Interviewer: The target is ketosteroid isomerase from Hyphomicrobiales, with this sequence: MDLRRRLRDLCDAFNAHDIDLIMTYFAEDCILEMPRGQHPWGSRFEGKTKVREALASRFQGLPDVAYNNAEHFVDEASGTGISRWFLMGTSVNGTKTEVQGCDLYTFRNGKVIRKDSYWKIVE

The starting minibinder is: SPAQDYRDAEEILKKYVKKLRAAKSKKEQEKVLNDMIGALWQKVAGNESAMYDAIDKFLDVKEEINQ

Predicted structure:
């Protein structure tokens, strides 16, 4: 499986806000770790159903969100990868977000079992 | 304040969990969730930690109801 192409296609699915397509990349026992939360790991969602709803909540709150200039790096042997991008969006309350960030991915049999997100801190 | 953001998110969560328990279908449950997410984005968008905490707790209740 070409994991780099898979990450590129997944990023395209995120930019299309196509939650049904996005979730086809995820394993049933997947984990999502958001860049912010009450814990050192941010906010963790376990299982495909919870992960879907957490990801969809971003599209609802940032209807124009885009992950621009994405770069993808993979290690096929370990099934790991990184997508690095520049996130832009305007929230439904008018607040603008611009932040560089990345996702660390773990794959099993070509499916994502973990998506661990990190954002730069903008002060 | 961050403490007020968590209180606001918890107040929203309580309101929508009540609606969730009253929902009569999975389609209705999804609408309740989407409405709660909208309320969170309006009230506590500046504190994503508070917002995600409420979402996770709501989803725990939804899972429990559907077992």
């Amino acid at each position: 499986m070409d994991l780099r192409r898979r990450l590129r296609d997944l990023c395209d699915a995120f930019n299309a806000h196509d939650i049904d397509l996005i979730m086809t990349y995820f394993a049933e026992d997947c984990i999502l770790e958001m860049p912010r939360g009450q814990h050192p790991w941010g906010s963790r969602f376990e299982g495909k159903t919870k992960v879907r709803e957490a990801l969809a909540s971003r599209f609802q709150g940032l209807p124009d969100v885009a992950y621009n200039n994405a770069e993808h790096f993979v290690d096929e042997a370990s099934g790991t990868g990184i997508s690095r991008w520049f996130l832009m969006g305007t929230s439904v309350n008018g607040t603008k977000t611009e932040v560089q960030g990345c996702d660390l991915y773990t794959f099993r049999n070509g499916k994502v079992i973990r998506k661990d997100s990190y954002w730069k801190i903008v002060e | 304040s961050p403490a007020q953001d968590y209180r606001d998110a918890e107040e929203i969560l309580k309101k929508y969990v009540k609606k969730l328990r009253a929902a009569k279908s999975k389609k209705e449950q999804e609408k309740v969730l989407n409405d709660m997410i909208g309320a969170l984005w309006q009230k506590v968008a500046g504190n994503e930690s508070a917002m995600y905490d409420a979402i996770d707790k709501f989803l725990d209740v939804k899972e429990e109801i559907n077992q």

Designer: All structures and outcomes here are computed predictions, not measurements.

Interviewer: Binder E48, on helix 3, rests against target R36. What is the impact of E48Q on binding strength?

Designer: Predicted strength is about the same, so the baseline, our best design so far, stays. Glutamine keeps R36 and adds target W119. The negative charge seems dispensable in this pose.

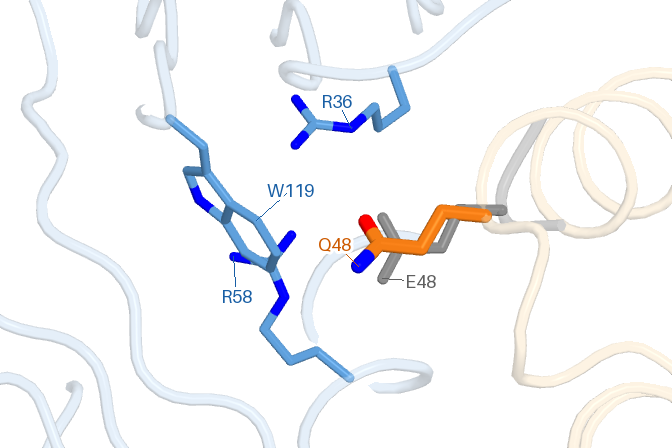
E48Q with target R36, R58 and W119, showing the old side chain in gray, the new in orange and target residues in blue. Throughout, dashed lines are the polar contacts of just the one model drawn; some don't hold up in repeat predictions, and the text doesn't count them.

Interviewer: Binder Y6, on helix 1, touches target Q38, and binder loop residue A45 grazes target N93. Is Y6T/A45N worse than the baseline?

Designer: No, it is predicted to be equivalent, and isn't kept. Threonine loses Q38, which binder D53 picks up, while asparagine hydrogen-bonds to target S91, N93 and T95. Gains and losses may cancel.

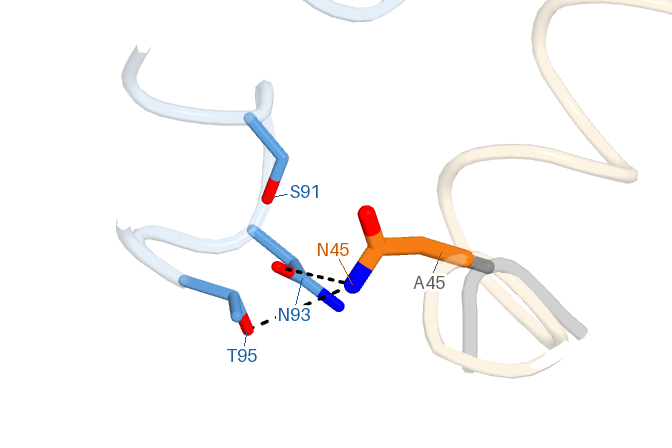
A45N with target S91, N93 and T95.

Interviewer: Binder L59, on helix 3, lies against target K50 and E53. Does L59N bind more tightly?

Designer: No, far less tightly in the prediction, so leucine stays. This candidate can't be placed reliably on the target, leaving no contacts to interpret. Asparagine's poor fit in helices may contribute.

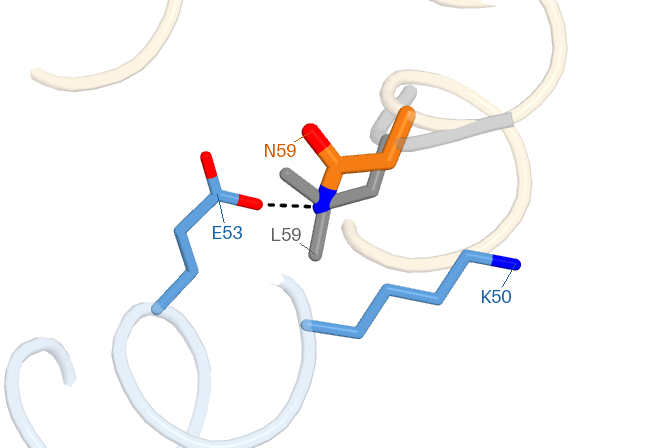
L59N with target K50 and E53.

Interviewer: Binder N34, on helix 2, has a backbone hydrogen bond with target Q60. Binder D56, on helix 3, touches target F45 and forms a salt bridge with target K50. How would N34D/D56N change the interaction?

Designer: It is expected to change little, and the baseline stands. The new aspartate keeps its bond but sits near negatively charged target E53. The asparagine retains F45 and bonds to target R44's backbone, while binder E63 takes over K50, perhaps compensating.

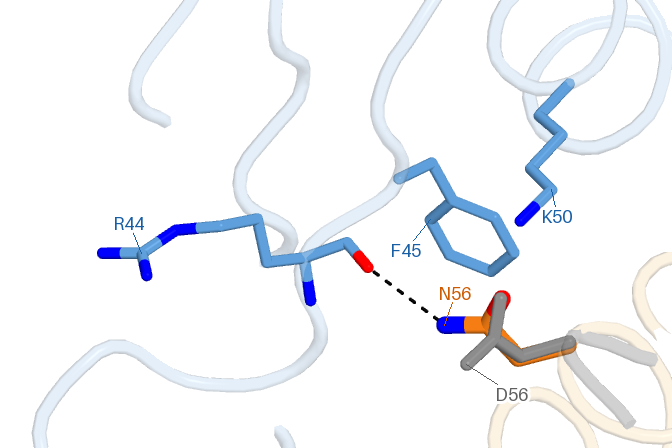
D56N with target R44, F45 and K50.

Interviewer: Binder W41, on helix 2, hydrogen-bonds to target S57's backbone and covers target G61, L62 and S91. Which direction does binding move with W41L?

Designer: Predicted binding stays roughly flat, and tryptophan remains. Leucine loses the hydrogen bond and lies against target Q60 and G61, suggesting that nonpolar coverage can suffice here.

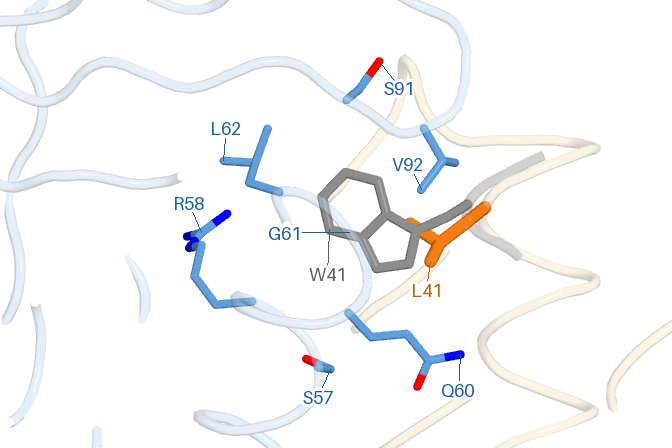
W41L with target S57, Q60, G61, L62 and S91.

Interviewer: Back to binder D56, beside target F45 and K50. What does D56F mean for target engagement?

Designer: Weaker engagement is predicted, so it is dropped. Phenylalanine touches F45 but cedes the K50 salt bridge to binder E63, and binder Y52 loses target S43. The bulky ring may disturb the neighboring fit.

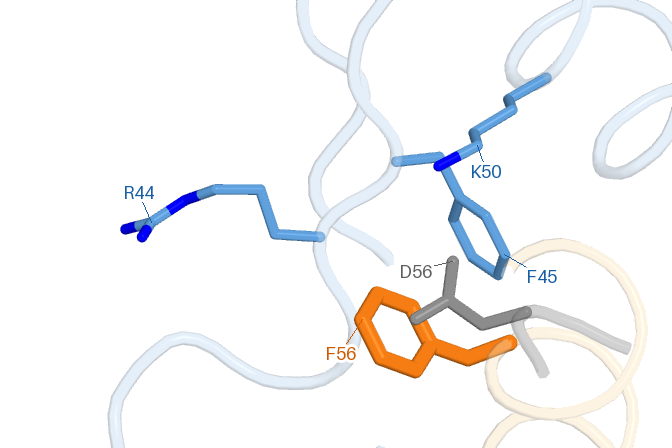
D56F with target R44, F45 and K50.

Interviewer: Binder I55, on helix 3, only brushes target F45 and S57. What does I55L do to binding strength?

Designer: Computed strength increases, and I55L joins the baseline. Leucine settles against target F45 and A54. It has isoleucine's size but branches farther from the backbone, which probably suits this nonpolar patch as well as the helix.

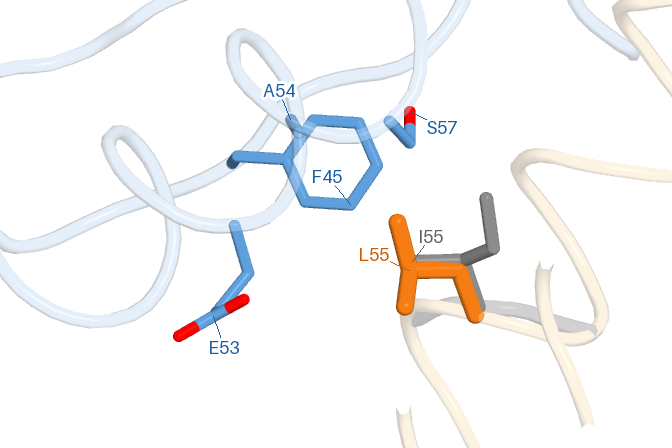
I55L with target F45, E53, A54 and S57.

Interviewer: Binder S49, on helix 3, touches target loop residue G37 and hydrogen-bonds to its backbone. Is S49G worse at binding?

Designer: No, it is predicted to be better, and is carried forward. Glycine gives up the bond and only skims target R36, G37 and S43. The contacts don't explain the gain, though removing the side chain might let the helix sit more comfortably.

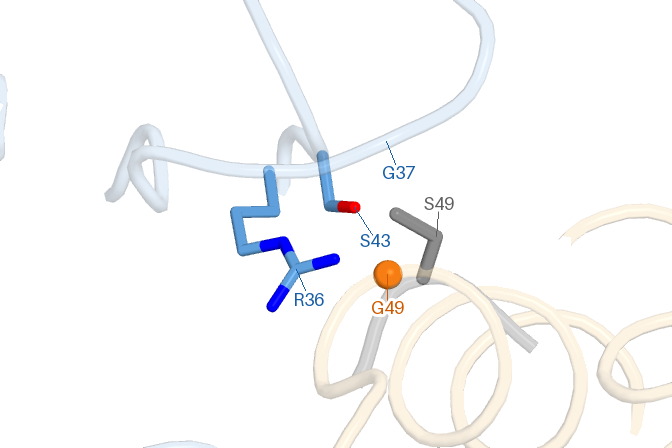
S49G with target R36, G37 and S43.

Interviewer: Binder L59 meets target K50 and E53, while binder E63, a turn along, has no lasting contact. Does L59K/E63A bind more tightly?

Designer: No, modelled binding is much weaker, and both edits are discarded. No trustworthy pose emerges. Lysine might repel K50, but its effect can't be separated from that of E63A.

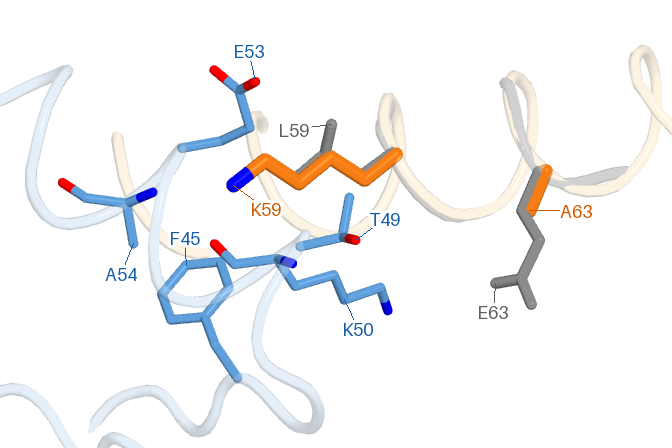
L59K/E63A laid onto the earlier design's pose, with target F45, K50, E53 and A54.

Interviewer: In this baseline, binder E48 forms a salt bridge with target R58, and binder E63 still lacks a steady partner. How would E48W/E63Y change the interaction?

Designer: It is predicted to weaken it greatly, so neither is kept. Tryptophan reaches target M34, R58, L62 and W119, but the salt bridge disappears, as does binder Y52's hydrogen bond to R58. The new tyrosine finds no stable contact. Added bulk may not repay the lost polar bonds, though either edit could contribute.

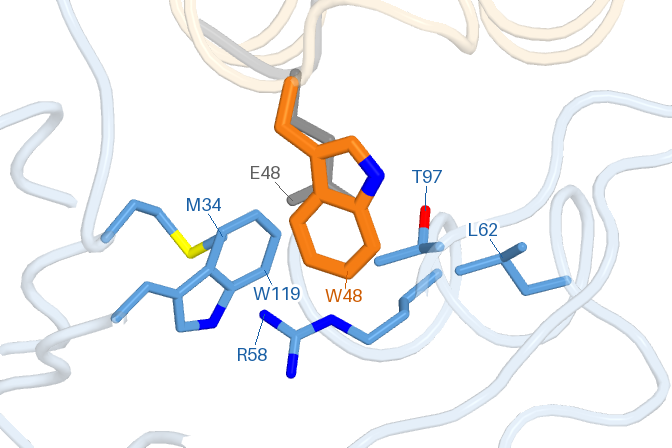
E48W with target M34, R58, L62 and W119.

Interviewer: Which way does binding move with L59S, replacing the leucine against target K50 and E53?

Designer: It stays about level in the prediction, and leucine is retained. Serine touches K50 and hydrogen-bonds to E53. That target glutamate also gains a salt bridge with binder K62 and is no longer near the like charge of binder E30. These changes may offset leucine's loss.

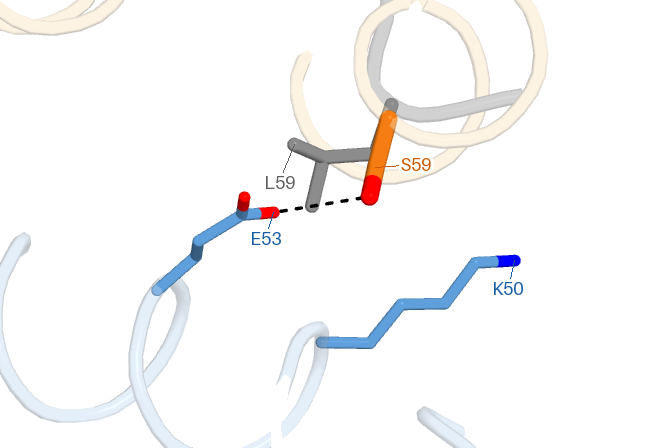
L59S with target K50 and E53.

Interviewer: Binder Y6 leans on target Q38. What consequence do you expect from Y6L?

Designer: Weaker predicted engagement, so tyrosine stays. Leucine still touches Q38, now joined by binder D53, and binder E48 meets target R36. These contacts don't account for the decline.

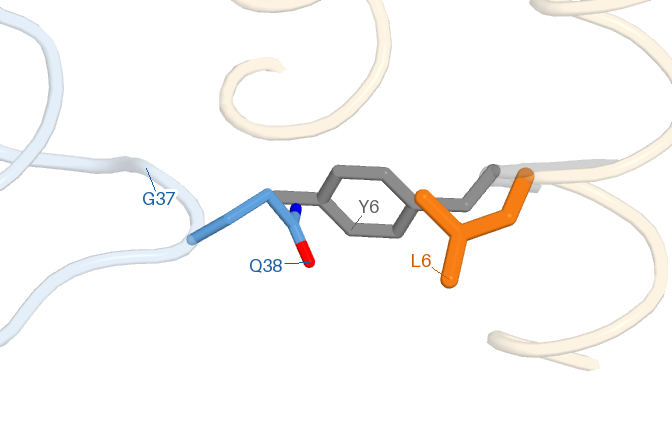
Y6L with target G37 and Q38.

Interviewer: Binder W41 spans target S57, G61, L62 and S91, and binder L59 meets target K50 and E53. How does W41Y/L59I affect binding strength?

Designer: Computed strength decreases, and the baseline holds. Isoleucine keeps leucine's partners. Tyrosine retains G61 and has a backbone hydrogen bond with target N93, but loses the rest. Reduced coverage may be responsible, or isoleucine's different branching.

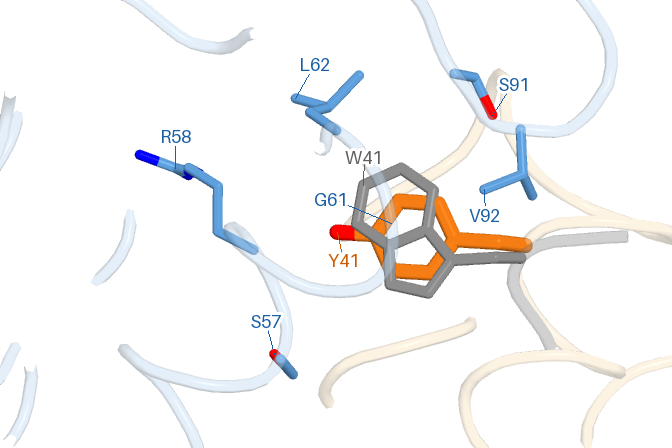
W41Y with target S57, G61, L62 and S91.

Interviewer: Binder L55 sits against target F45 and A54. Is L55S worse than the baseline?

Designer: Yes, it is predicted to be far worse, and is rejected. Serine makes no lasting target contact. It is probably too short and polar to cover that hydrophobic patch.

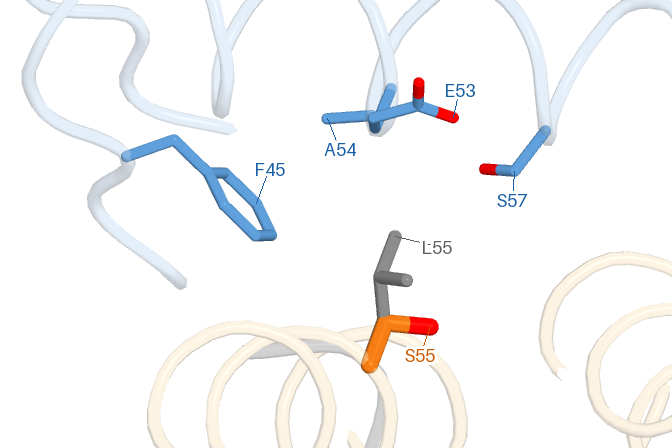
L55S with target F45, E53, A54 and S57.

Interviewer: Take binder W41 again, bonded to target S57 and covering target G61, L62 and S91. Does W41Q bind more tightly?

Designer: No, it is expected to bind far less tightly, so tryptophan stays. Glutamine keeps only G61. Since leucine is tolerated on an earlier baseline without the hydrogen bond, lost hydrophobic surface is the likelier cause.

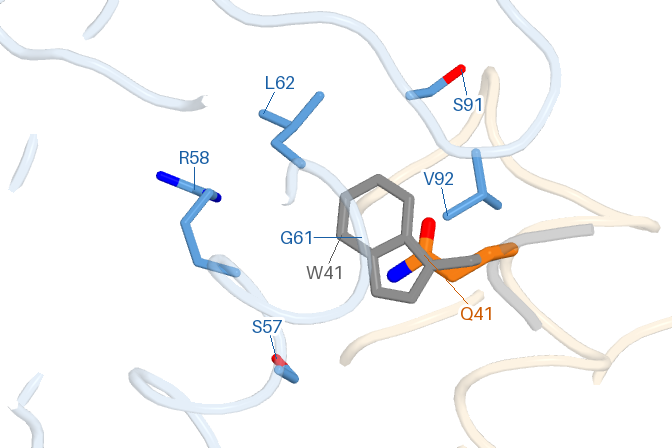
W41Q with target S57, G61, L62 and S91.

Interviewer: Binder A45 lightly touches target S91, N93 and T95, while binder D56 meets target F45 and pairs with target K50. How would A45G/D56A change the interaction?

Designer: It is predicted to strengthen it, and both edits enter the baseline. Glycine grazes S91 and N93, and alanine keeps F45 without the salt bridge. Binder Y52 trades its target S43 contact and R58 hydrogen bond for contact with target A54 and hydrogen bonds to A54's backbone and target S57. Binder W41 loses S91. Smaller residues may let the interface resettle, but neither edit can be credited alone.

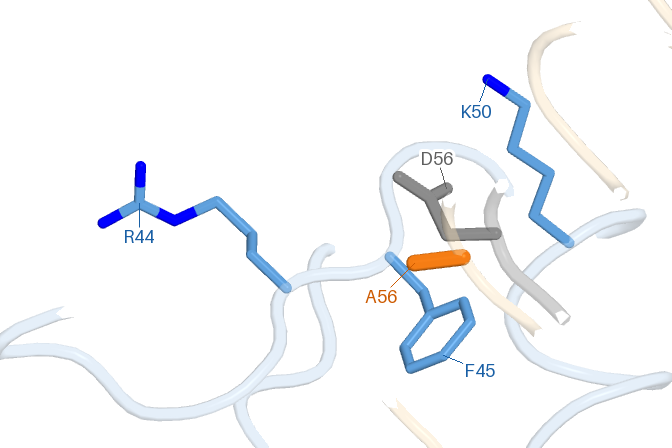
D56A with target R44, F45 and K50.

Interviewer: Binder W41 now contacts target S57, G61, L62 and N93, and binder A56 touches target F45. Which direction does binding move with W41Y/A56Q?

Designer: Downward in the prediction, so the pair is dropped. Tyrosine keeps those neighbors but loses the hydrogen bond to S57's backbone. Glutamine keeps F45 and bonds to target R44's backbone, while binder Y52 leaves target A54 and S57 and regains its bond to target R58. That reversal may matter, whichever edit causes it.

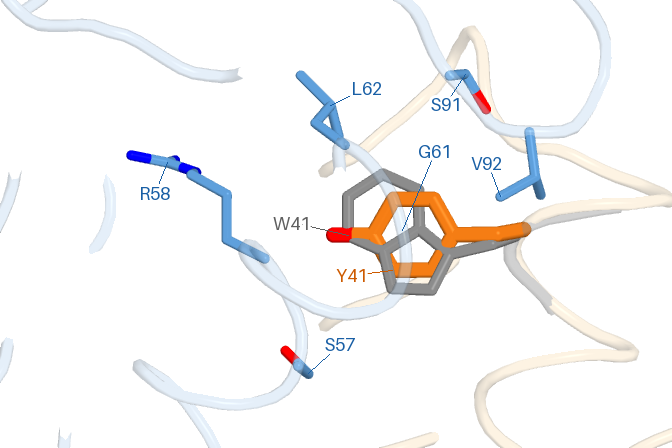
W41Y with target S57, R58, G61 and L62.

Interviewer: Binder E48 pairs with target R58 and touches target W119. What follows for engagement with E48M?

Designer: Modelled engagement weakens, so glutamate stays. Methionine lies against target P35, R36 and W119 but cannot form the salt bridge, and binder W41, Q42 and Y52 shift their contacts. Charge probably matters once the pose allows pairing with R58.

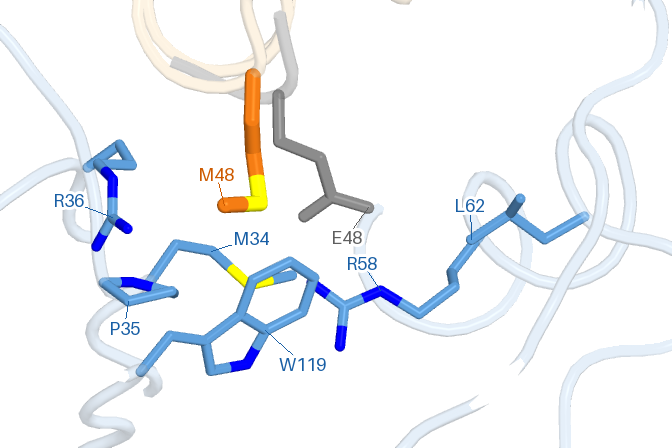
E48M with target P35, R36, R58 and W119.

Interviewer: Which candidate is best overall?

Designer: The one carrying A45G/S49G/I55L/D56A, predicted to be far better than the start, with a confidently modelled interface: SPAQDYRDAEEILKKYVKKLRAAKSKKEQEKVLNDMIGALWQKVGGNEGAMYDALAKFLDVKEEINQ

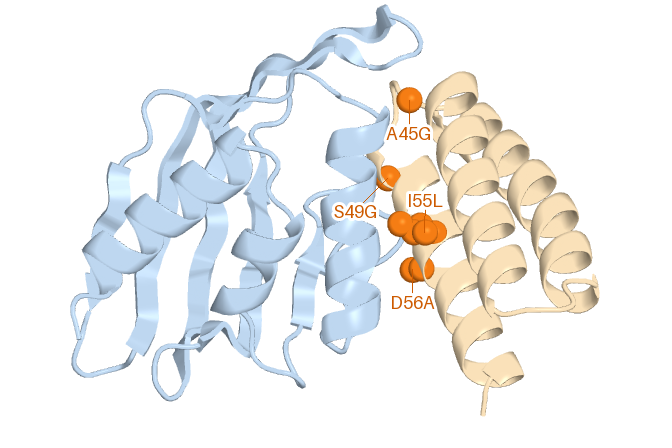
The final complex, with the target pale blue, the binder pale orange and side chains that differ from the start as orange spheres.

Interviewer: What does this target want from a binder?

Designer: The predictions favor hydrophobic coverage: leucine at binder position 55 against target F45 and A54, and tryptophan at 41 over target S57, G61 and L62, with leucine tolerated. They favor glutamate at 48, facing target R58, and small residues nearby: glycine at 49 and, as a pair, glycine at 45 with alanine at 56.

Binder Y52 lies against target M34, F45 and A54, binder L33 and I37 line the target helix, and binder D60 and E63 pair with target K50, though no candidate isolates their contributions.

On the binder, the predictions disfavor serine at 55, glutamine at 41, phenylalanine at 56, methionine at 48 and leucine at 6. Position 59 accepts leucine or serine, but fares badly with asparagine, or with lysine alongside E63A. Overall, they favor side chains that fit the local shape and charge over those that merely add contacts.